The target was the DUF6894 domain-containing protein of Bradyrhizobium japonicum.

Target sequence: MPRYFFHVTHKRRELDREGYELPDEHAAWSEATVTAGQILQGLGEKLTPHREWRMEVVDESRNTLYVLRINAEKRT

Starting antibody Fv, numbered sequentially along each chain: VH: EVQLVESGGGLVQPGGSLRLSCAASGFSSSIRPTHWVRQAPGKGLEWVASILTVGDLKYYADSVKGRFTISADTSKNTAYLQMNSLRAEDTAVYYCARQTSVYLGYWGQGTLVTVSS VL: DIQMTQSPSSLSASVGDRVTITCRASQRVSSDKYLAWYQQKPGKAPKLLIYSVDKLQSGVPSRFSGSRSGTDFTLTISSLQPEDFATYYCQQSNQPPQYTFGQGTKVEIK

Modelled complex:
């Protein structure tokens, strides 16, 4: 079963060294959205405007398959 | 290969304190929660606490809030459970587990905590 | 919080029997699709058996299956084997990474 890695960058890059064994890229994207939601729910007020939150989904060959970006702006 | 080893269990009197350690080998990851799950003798599994270091996120079961503190040292690939104000009902085998997806895919072998006079 | 109630609390069955274990959630939540089953043998840590309600973990025999109807989740062993002597737990993720386990079902083989 292929293995996919989910790297997170908010203030610094956090590498996913373990990865997940998932059947395909579609499953990897589904996992990315679940994981991202869990992290964002837990961040609460720590998620600040004008600072990108990013997740990169990478395969065993180090190809980047998906990039999920969350940006917020305070409008004045 | 992921391997989790718990340590720090033992016999302690009510009101006492213990600190448990969960050392992981083979991998280091701040985006995967580490969990403590306990099992009282002859009883079922009870989730106790979790830490997700990527956001400094800590979660506790109601039964341990205010008494237990979970922490981690990512440089040592180790999670900790500081247990204060221990009660007889805290007597259990304490497992650490590493989350895979939203499930507990990796488990240590457990460390026994006995709280008795 | 969600409470998970397992039934039966224990059972005895013969090799070859069909065994059914039920786990009922106290309410529906959006994370119901992540319900898992764990197997624990005496003196050992639990191991993941079934994930996402009905998907078998790698290395788990096909005699194990999972299903759901509303808030009722079922683990089935189609033909009980001697190595299936264990306690089985369901686990719900109502607010990941916070979890609730069922009370467990002990399966004894005659």
């Amino acid at each position: 079963m292929p293995r996919y890695f989910f790297h997170v960058t908010h203030k610094r890059r956090e590498l996913d060294r373990e990865g997940y064994e998932l059947p395909d890229e579609h499953a990897a994207w589904s996992e990315a959205t679940v994981t991202a939601g869990q992290i964002l729910q837990g961040l609460g007020e720590k998620l600040t405007p004008h600072r990108e939150w990013r997740m990169e989904v990478v395969d065993e060959s180090r190809n980047t398959l998906y990039v999920l970006r969350i940006n917020a702006e305070k409008r004045t | 290969e992921v391997q989790l080893v718990e340590s720090g269990g033992g016999l302690v009197q009510p009101g006492g304190s213990l600190r448990l350690s969960c050392a992981a080998s083979g991998f280091s990851s701040s985006i995967r929660p580490t969990h403590w799950v306990r099992q009282a003798p002859g009883k079922g599994l009870e989730w106790v606490a979790s830490i997700l270091t990527v956001g400094d996120l800590k979660y506790y079961a109601d039964s341990v809030k205010g008494r237990f503190t979970i922490s981690a040292d990512t440089s040592k690939n180790t999670a900790y459970l500081q247990m204060n104000s221990l009660r007889a009902e805290d007597t259990a085998v304490y497992y650490c587990a590493r989350q895979t997806s939203v499930y507990l895919g990796y488990w240590g072998q457990g460390t026994l905590v006995t709280v008795s006079s | 919080d969600i409470q998970m109630t397992q039934s039966p609390s224990s059972l005895s069955a013969s090799v070859g029997d069909r065994v059914t274990i039920t786990c009922r959630a106290s309410q529906r939540v959006s994370s119901d699709k992540y319900l898992a089953w764990y197997q624990q043998k005496p003196g050992k840590a639990p191991k993941l058996l079934i994930y996402s309600v009905d998907k078998l973990q790698s290395g788990v025999p096909s005699r194990f299956s999972g299903s759901r109807s509303g808030t009722d989740f079922t683990l089935t062993i189609s033909s009980l084997q001697p190595e299936d002597f264990a306690t089985y737990y369901c686990q719900q993720s109502n607010q990941p990474p916070q979890y609730t386990f069922g009370q467990g079902t002990k399966v004894e083989i005659k």

Nothing here was measured; every structure and every effect on binding is a prediction.

The first candidate carried heavy S29I, in CDR-H1, where the serine grazed target D16 and E18. Predicted binding deteriorated, and the starting design remained the reference. The complex could not be modelled reliably, but a branched hydrocarbon was plausibly a poor neighbour for two carboxylates.

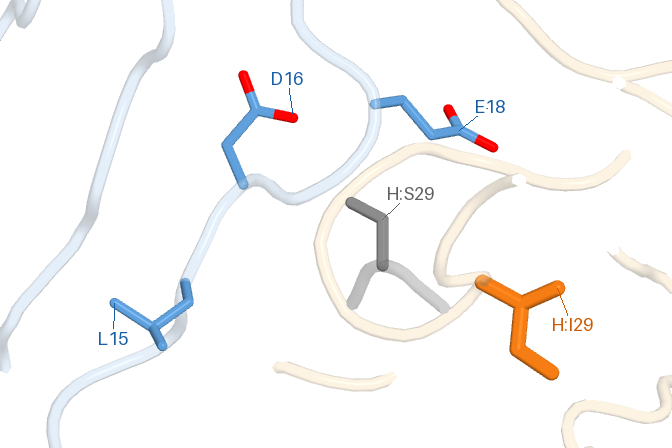
Heavy S29I, laid onto the reference pose near target L15, D16 and E18, with the old side chain gray, the new one orange and the target's residues blue. Only one of the repeated predictions is pictured each time, with dashes for its possible hydrogen bonds; a bond that most other predictions lack is treated as absent in the text.

Heavy S29K put a positive charge in place of the same serine, beside the same acids. This edit reduced predicted binding and left the pose uncertain. Since neither a hydrophobic nor a complementary charged replacement helped, the position may have needed a small residue.

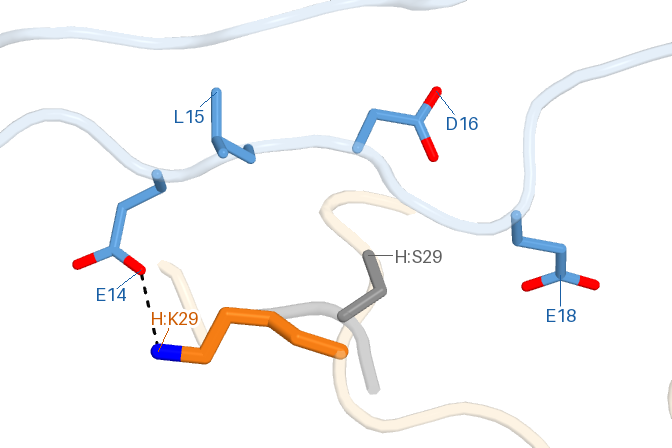
Heavy S29K with target E14, L15, D16 and E18.

Heavy R32L replaced a CDR-H1 arginine that formed salt bridges with target D16 and E18 and lay along E18, G19 and Y20. Following this edit, the antibody was predicted to bind more weakly. No dependable pose emerged, but leucine cannot pair with carboxylates, so lost charge pairing was the likely cause.

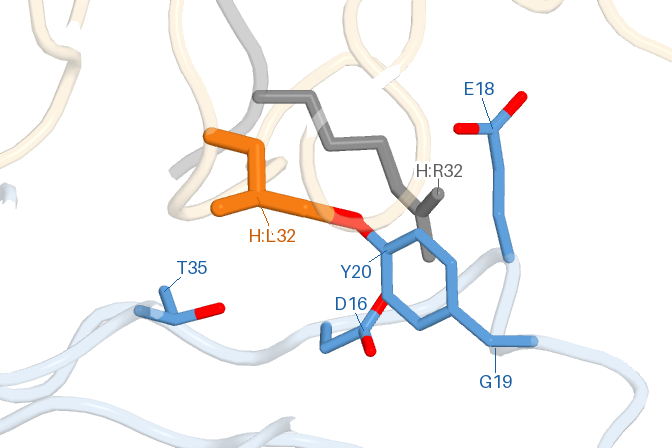
Heavy R32L with target D16, E18, G19, Y20 and T35.

Heavy I31F enlarged a CDR-H1 residue resting against target F6, V8 and D16. Predicted binding stayed about level, and the edit was not kept. The ring retained those partners and reached target T35 and I39, while heavy V54 lost touch with target E14. The gain and the loss may have cancelled.

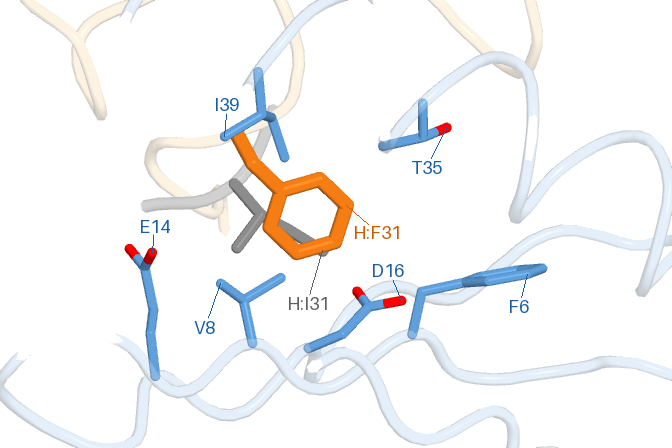
Heavy I31F with target F6, V8, E14, D16, T35 and I39.

Heavy P33Q removed a proline in CDR-H1 that only brushed target Q38. Computed binding deteriorated, and the antibody's placement became unclear. So light a contact did not explain the result; the proline's rigid backbone may have helped to position the adjacent heavy R32.

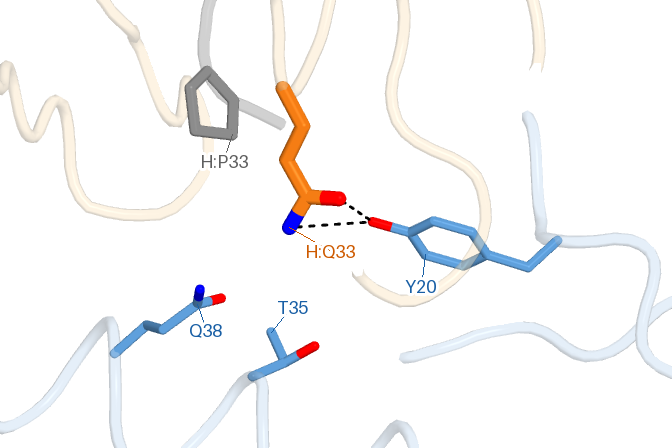
Heavy P33Q with target Y20, T35 and Q38.

Heavy S101T added a methyl group to a CDR-H3 serine that was hydrogen-bonded to target E31. The edit left predicted binding much as it was, and serine was retained. Threonine sat against E31 without the hydrogen bond, suggesting that a small side chain in close contact could serve about as well.

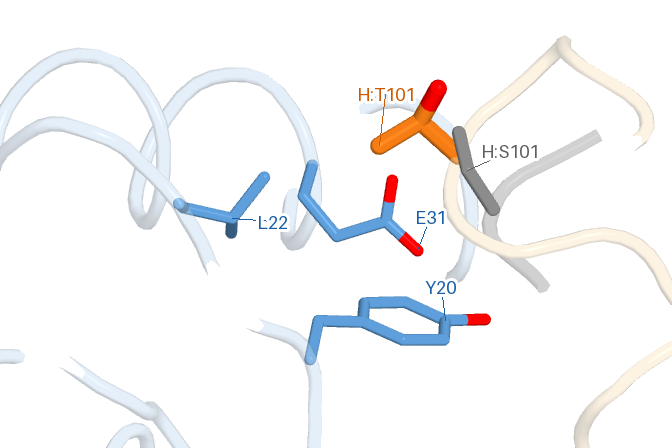
Heavy S101T with target Y20, L22 and E31.

Heavy L57I moved the branch point of a CDR-H2 side chain that lay over G42 in the target's helix. Following this edit, the antibody was predicted to bind more strongly, and the candidate became the reference. Isoleucine kept G42 and also reached target L43. Glycine leaves a helix surface open to close approach, and the new shape probably covered this nonpolar patch better.

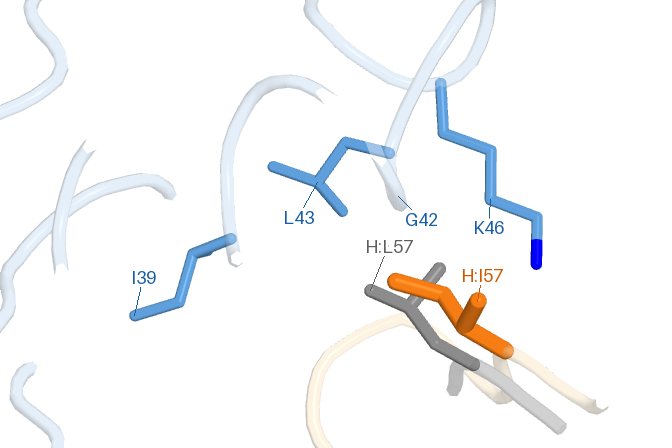
Heavy L57I with target I39, G42, L43 and K46.

The next candidate combined heavy S28Y/Q99L with light Y34F/Q95H. Heavy Q99, in CDR-H3, had a hydrogen bond to target Q38. Heavy S28 (CDR-H1), light Y34 (CDR-L1) and light Q95 (CDR-L3) made only glancing contact with target R17, V34 and Q41, respectively. Predicted binding went down sharply, with no trustworthy pose. Leucine's inability to bond with Q38 was one possible cause, though the edits could not be separated.

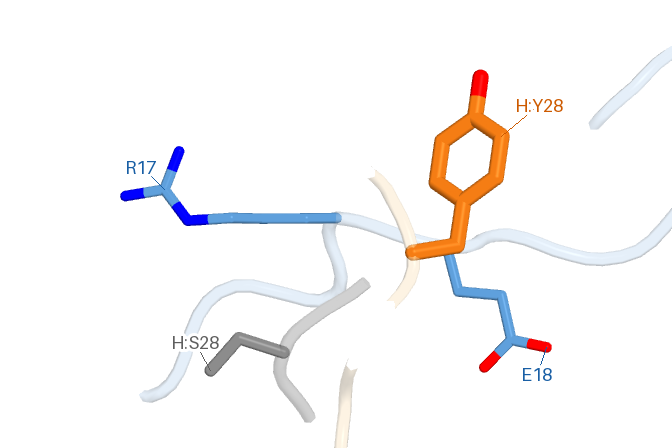
Heavy S28Y, laid onto the reference pose near target R17 and E18.

Heavy R32E/L52P/S101R/Y106F altered all three heavy-chain CDRs. R32 paired with target D16 and E18, L52 leaned on target I39, S101 hydrogen-bonded to target Y20 and E31, and Y106 skimmed target E18. Predicted binding deteriorated greatly, and the binding mode was unresolved. Glutamate facing two acids would be expected to repel them, and proline might have distorted CDR-H2, but no single edit could be blamed.

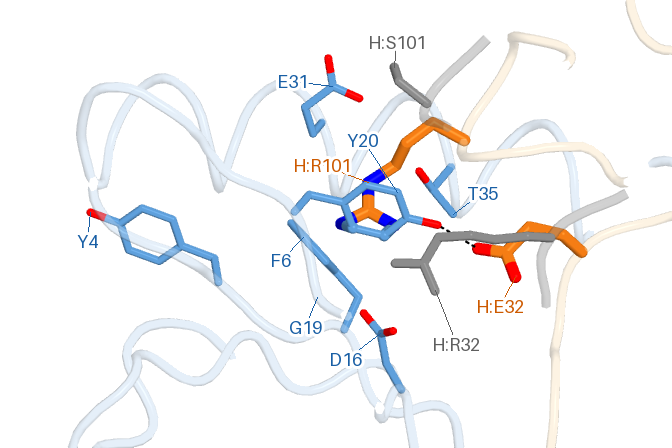
Heavy S101R and R32E with target Y4, F6, D16, G19, Y20, E31 and T35.

Heavy G55F/Y59F, in CDR-H2, came together with light P96T/P97L, in CDR-L3. Heavy G55 had a backbone hydrogen bond to target K46, and heavy Y59 just reached target G42. Light P96 lay against target Q38, while light P97 had no lasting partner. These edits greatly boosted predicted binding, and all four entered the reference.

Heavy F55 gave up the K46 bond and nestled among target V8, H10, I39, L43 and W53, and heavy F59 settled onto G42. Light T96 made a backbone hydrogen bond to Q38 and touched Q41, while light L97 covered Q38. Elsewhere on the heavy chain, V54 gained a backbone hydrogen bond to target H10, Y106 bonded to target E18, and I31 exchanged target F6 for E14. Burying a ring in a largely hydrophobic pocket was a plausible contributor, although the improvement belonged to the set.

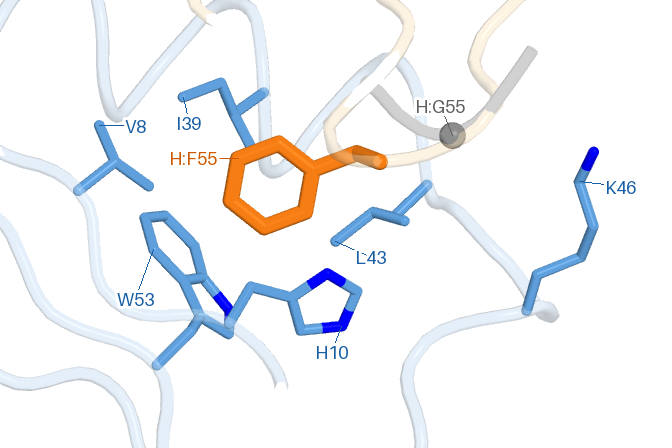
Heavy G55F with target V8, H10, I39, L43, K46 and W53.

Heavy T100G stripped away a CDR-H3 side chain that rested on target Y20. Following this edit, the antibody was expected to bind more weakly. Glycine made only faint contact with Y20 and E31, and the CDR-H1 contacts shifted. Heavy S30 lost its hydrogen bond to target E14, and heavy I31 left E14 and D16. New bonds from heavy S29 to target D16 and E18, and a contact between heavy V2 and E18, did not compensate. The threonine may have steadied the antibody against this loop.

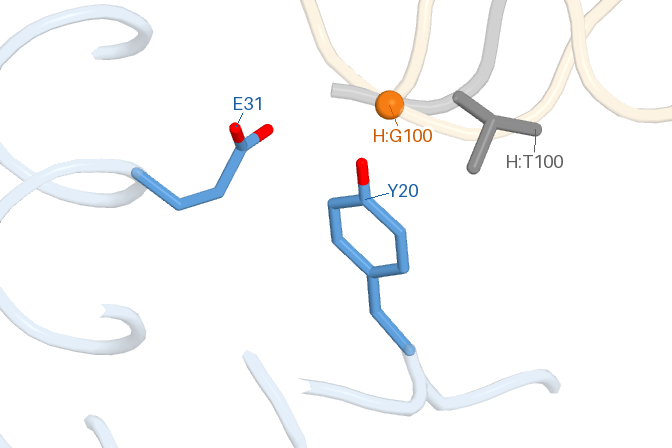
Heavy T100G with target Y20 and E31.

Heavy S101K replaced the serine that now touched target Y20 and bonded to E31. Predicted binding went down. Lysine lay against both and made a backbone hydrogen bond to Y20, but formed no salt bridge with E31. Light Y99 also lost a hydrogen bond to target Q38. Given that threonine had been tolerated, lysine was perhaps too long to use the nearby charge.

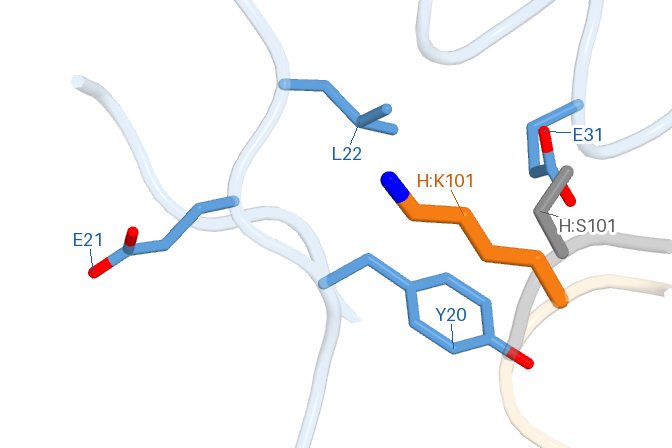
Heavy S101K with target Y20, E21, L22 and E31.

Heavy R98K exchanged one cation for another at the base of CDR-H3, where arginine formed a salt bridge with target E18. Modelled binding deteriorated. Lysine found no stable partner on the target, so the bridge probably depended on arginine's longer reach and broad guanidinium group.

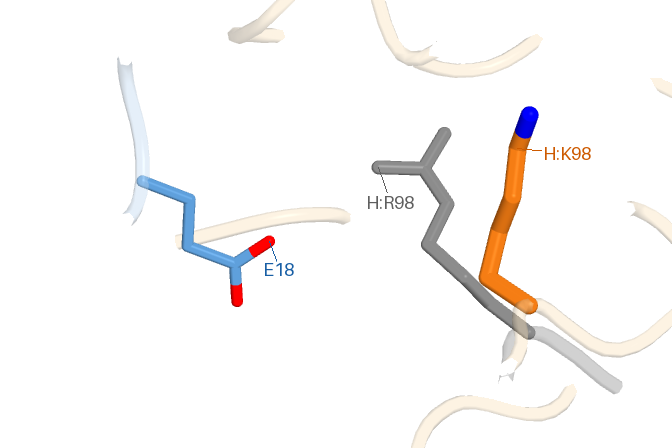
Heavy R98K with target E18.

Heavy Q99T shortened the CDR-H3 residue that hydrogen-bonded to target Q38. The edit reduced predicted binding severely. Threonine made no persistent contact, light T96 and Y99 both lost their bonds to Q38, and heavy R98 lost its bridge to target E18. Heavy R32 gained only a contact with target G19. The glutamine appeared to organize a polar network spanning both chains, a reading consistent with the earlier candidate containing heavy Q99L.

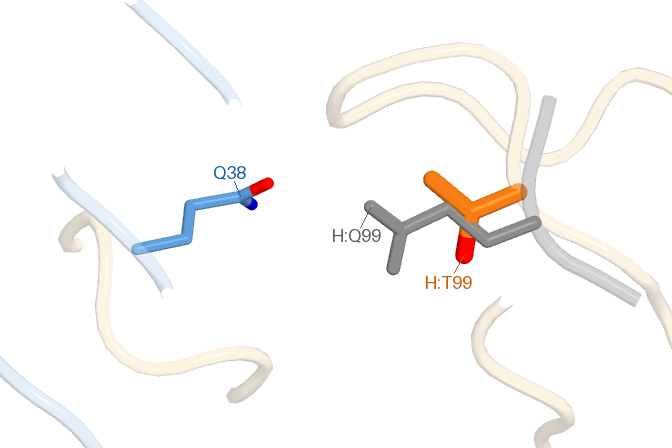
Heavy Q99T with target Q38.

Heavy F55P replaced the CDR-H2 aromatic ring seated among target V8, H10, I39, L43 and W53. Following this edit, the antibody was predicted to bind far more weakly. Proline still met I39, L43 and W53 but fell short of V8 and H10, and heavy V54 lost its backbone bond to H10. Incomplete filling of the pocket and a constrained backbone could both have contributed.

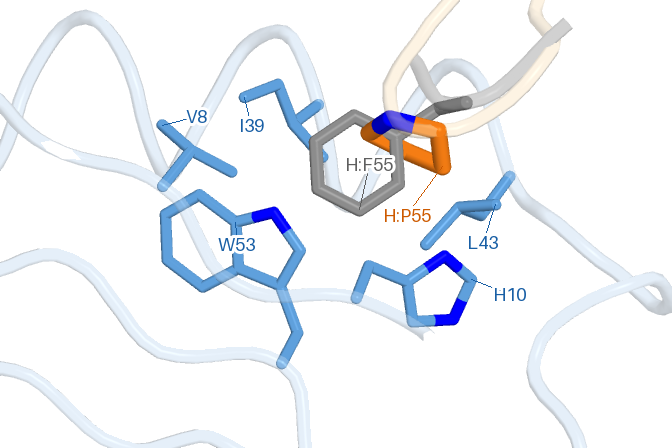
Heavy F55P with target V8, H10, I39, L43 and W53.

Heavy I31K/I57S/F59E/V102I changed four nonpolar residues. I31 contacted target V8, E14 and D16; I57 covered target I39, G42 and L43; F59 lay over G42; and V102, in CDR-H3, grazed target V34 and Q38. Predicted binding went down steeply, and no credible pose was obtained. Three of the edits put polar or charged groups at largely hydrophobic contacts, a likely cost that could not be divided among them.

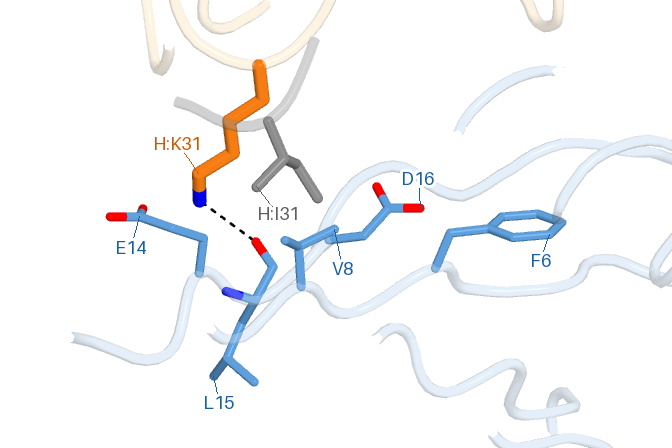
Heavy I31K with target F6, V8, E14, L15 and D16.

The best design overall carried heavy G55F/L57I/Y59F and light P96T/P97L. It was predicted to bind far better than the starting antibody, although its modelled interface was only moderately certain.

Final sequence: VH: EVQLVESGGGLVQPGGSLRLSCAASGFSSSIRPTHWVRQAPGKGLEWVASILTVFDIKFYADSVKGRFTISADTSKNTAYLQMNSLRAEDTAVYYCARQTSVYLGYWGQGTLVTVSS VL: DIQMTQSPSSLSASVGDRVTITCRASQRVSSDKYLAWYQQKPGKAPKLLIYSVDKLQSGVPSRFSGSRSGTDFTLTISSLQPEDFATYYCQQSNQTLQYTFGQGTKVEIK

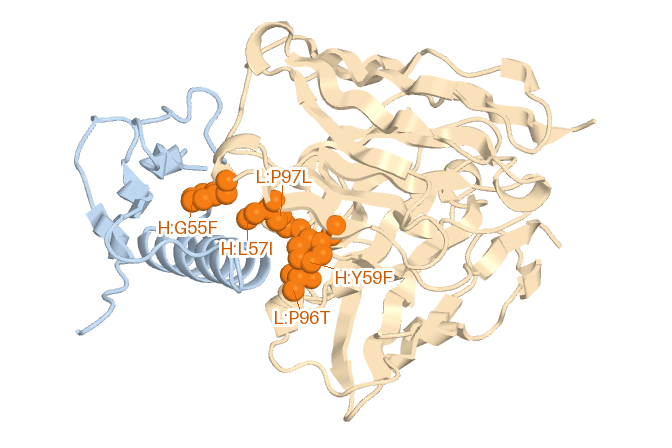
The final complex, with the target pale blue, the binder pale orange and the side chains that differ from the start shown as orange spheres.

Against this target, the predictions favored hydrophobic coverage in one region and well-placed polar groups in two others. The pocket of target V8, H10, I39, L43 and W53 suited a large aromatic residue at heavy 55, and the adjoining helix surface at G42 and L43 suited isoleucine at heavy 57. The acidic loop bearing target D16 and E18 called for arginines at heavy 32 and 98. Target Q38 called for glutamine at heavy 99, supported by hydrogen bonds from light T96 and Y99. Near target Y20 and E31, the preference was for threonine at heavy 100 and a small hydroxyl-bearing residue at heavy 101.

The predictions argued against shortening the polar anchors, putting proline in the pocket, enlarging heavy S29 or replacing heavy P33 with glutamine. They also discouraged adding lysine merely because an acid lay nearby: on this surface, charge appeared useful only when the side chain had the reach and shape to pair with it.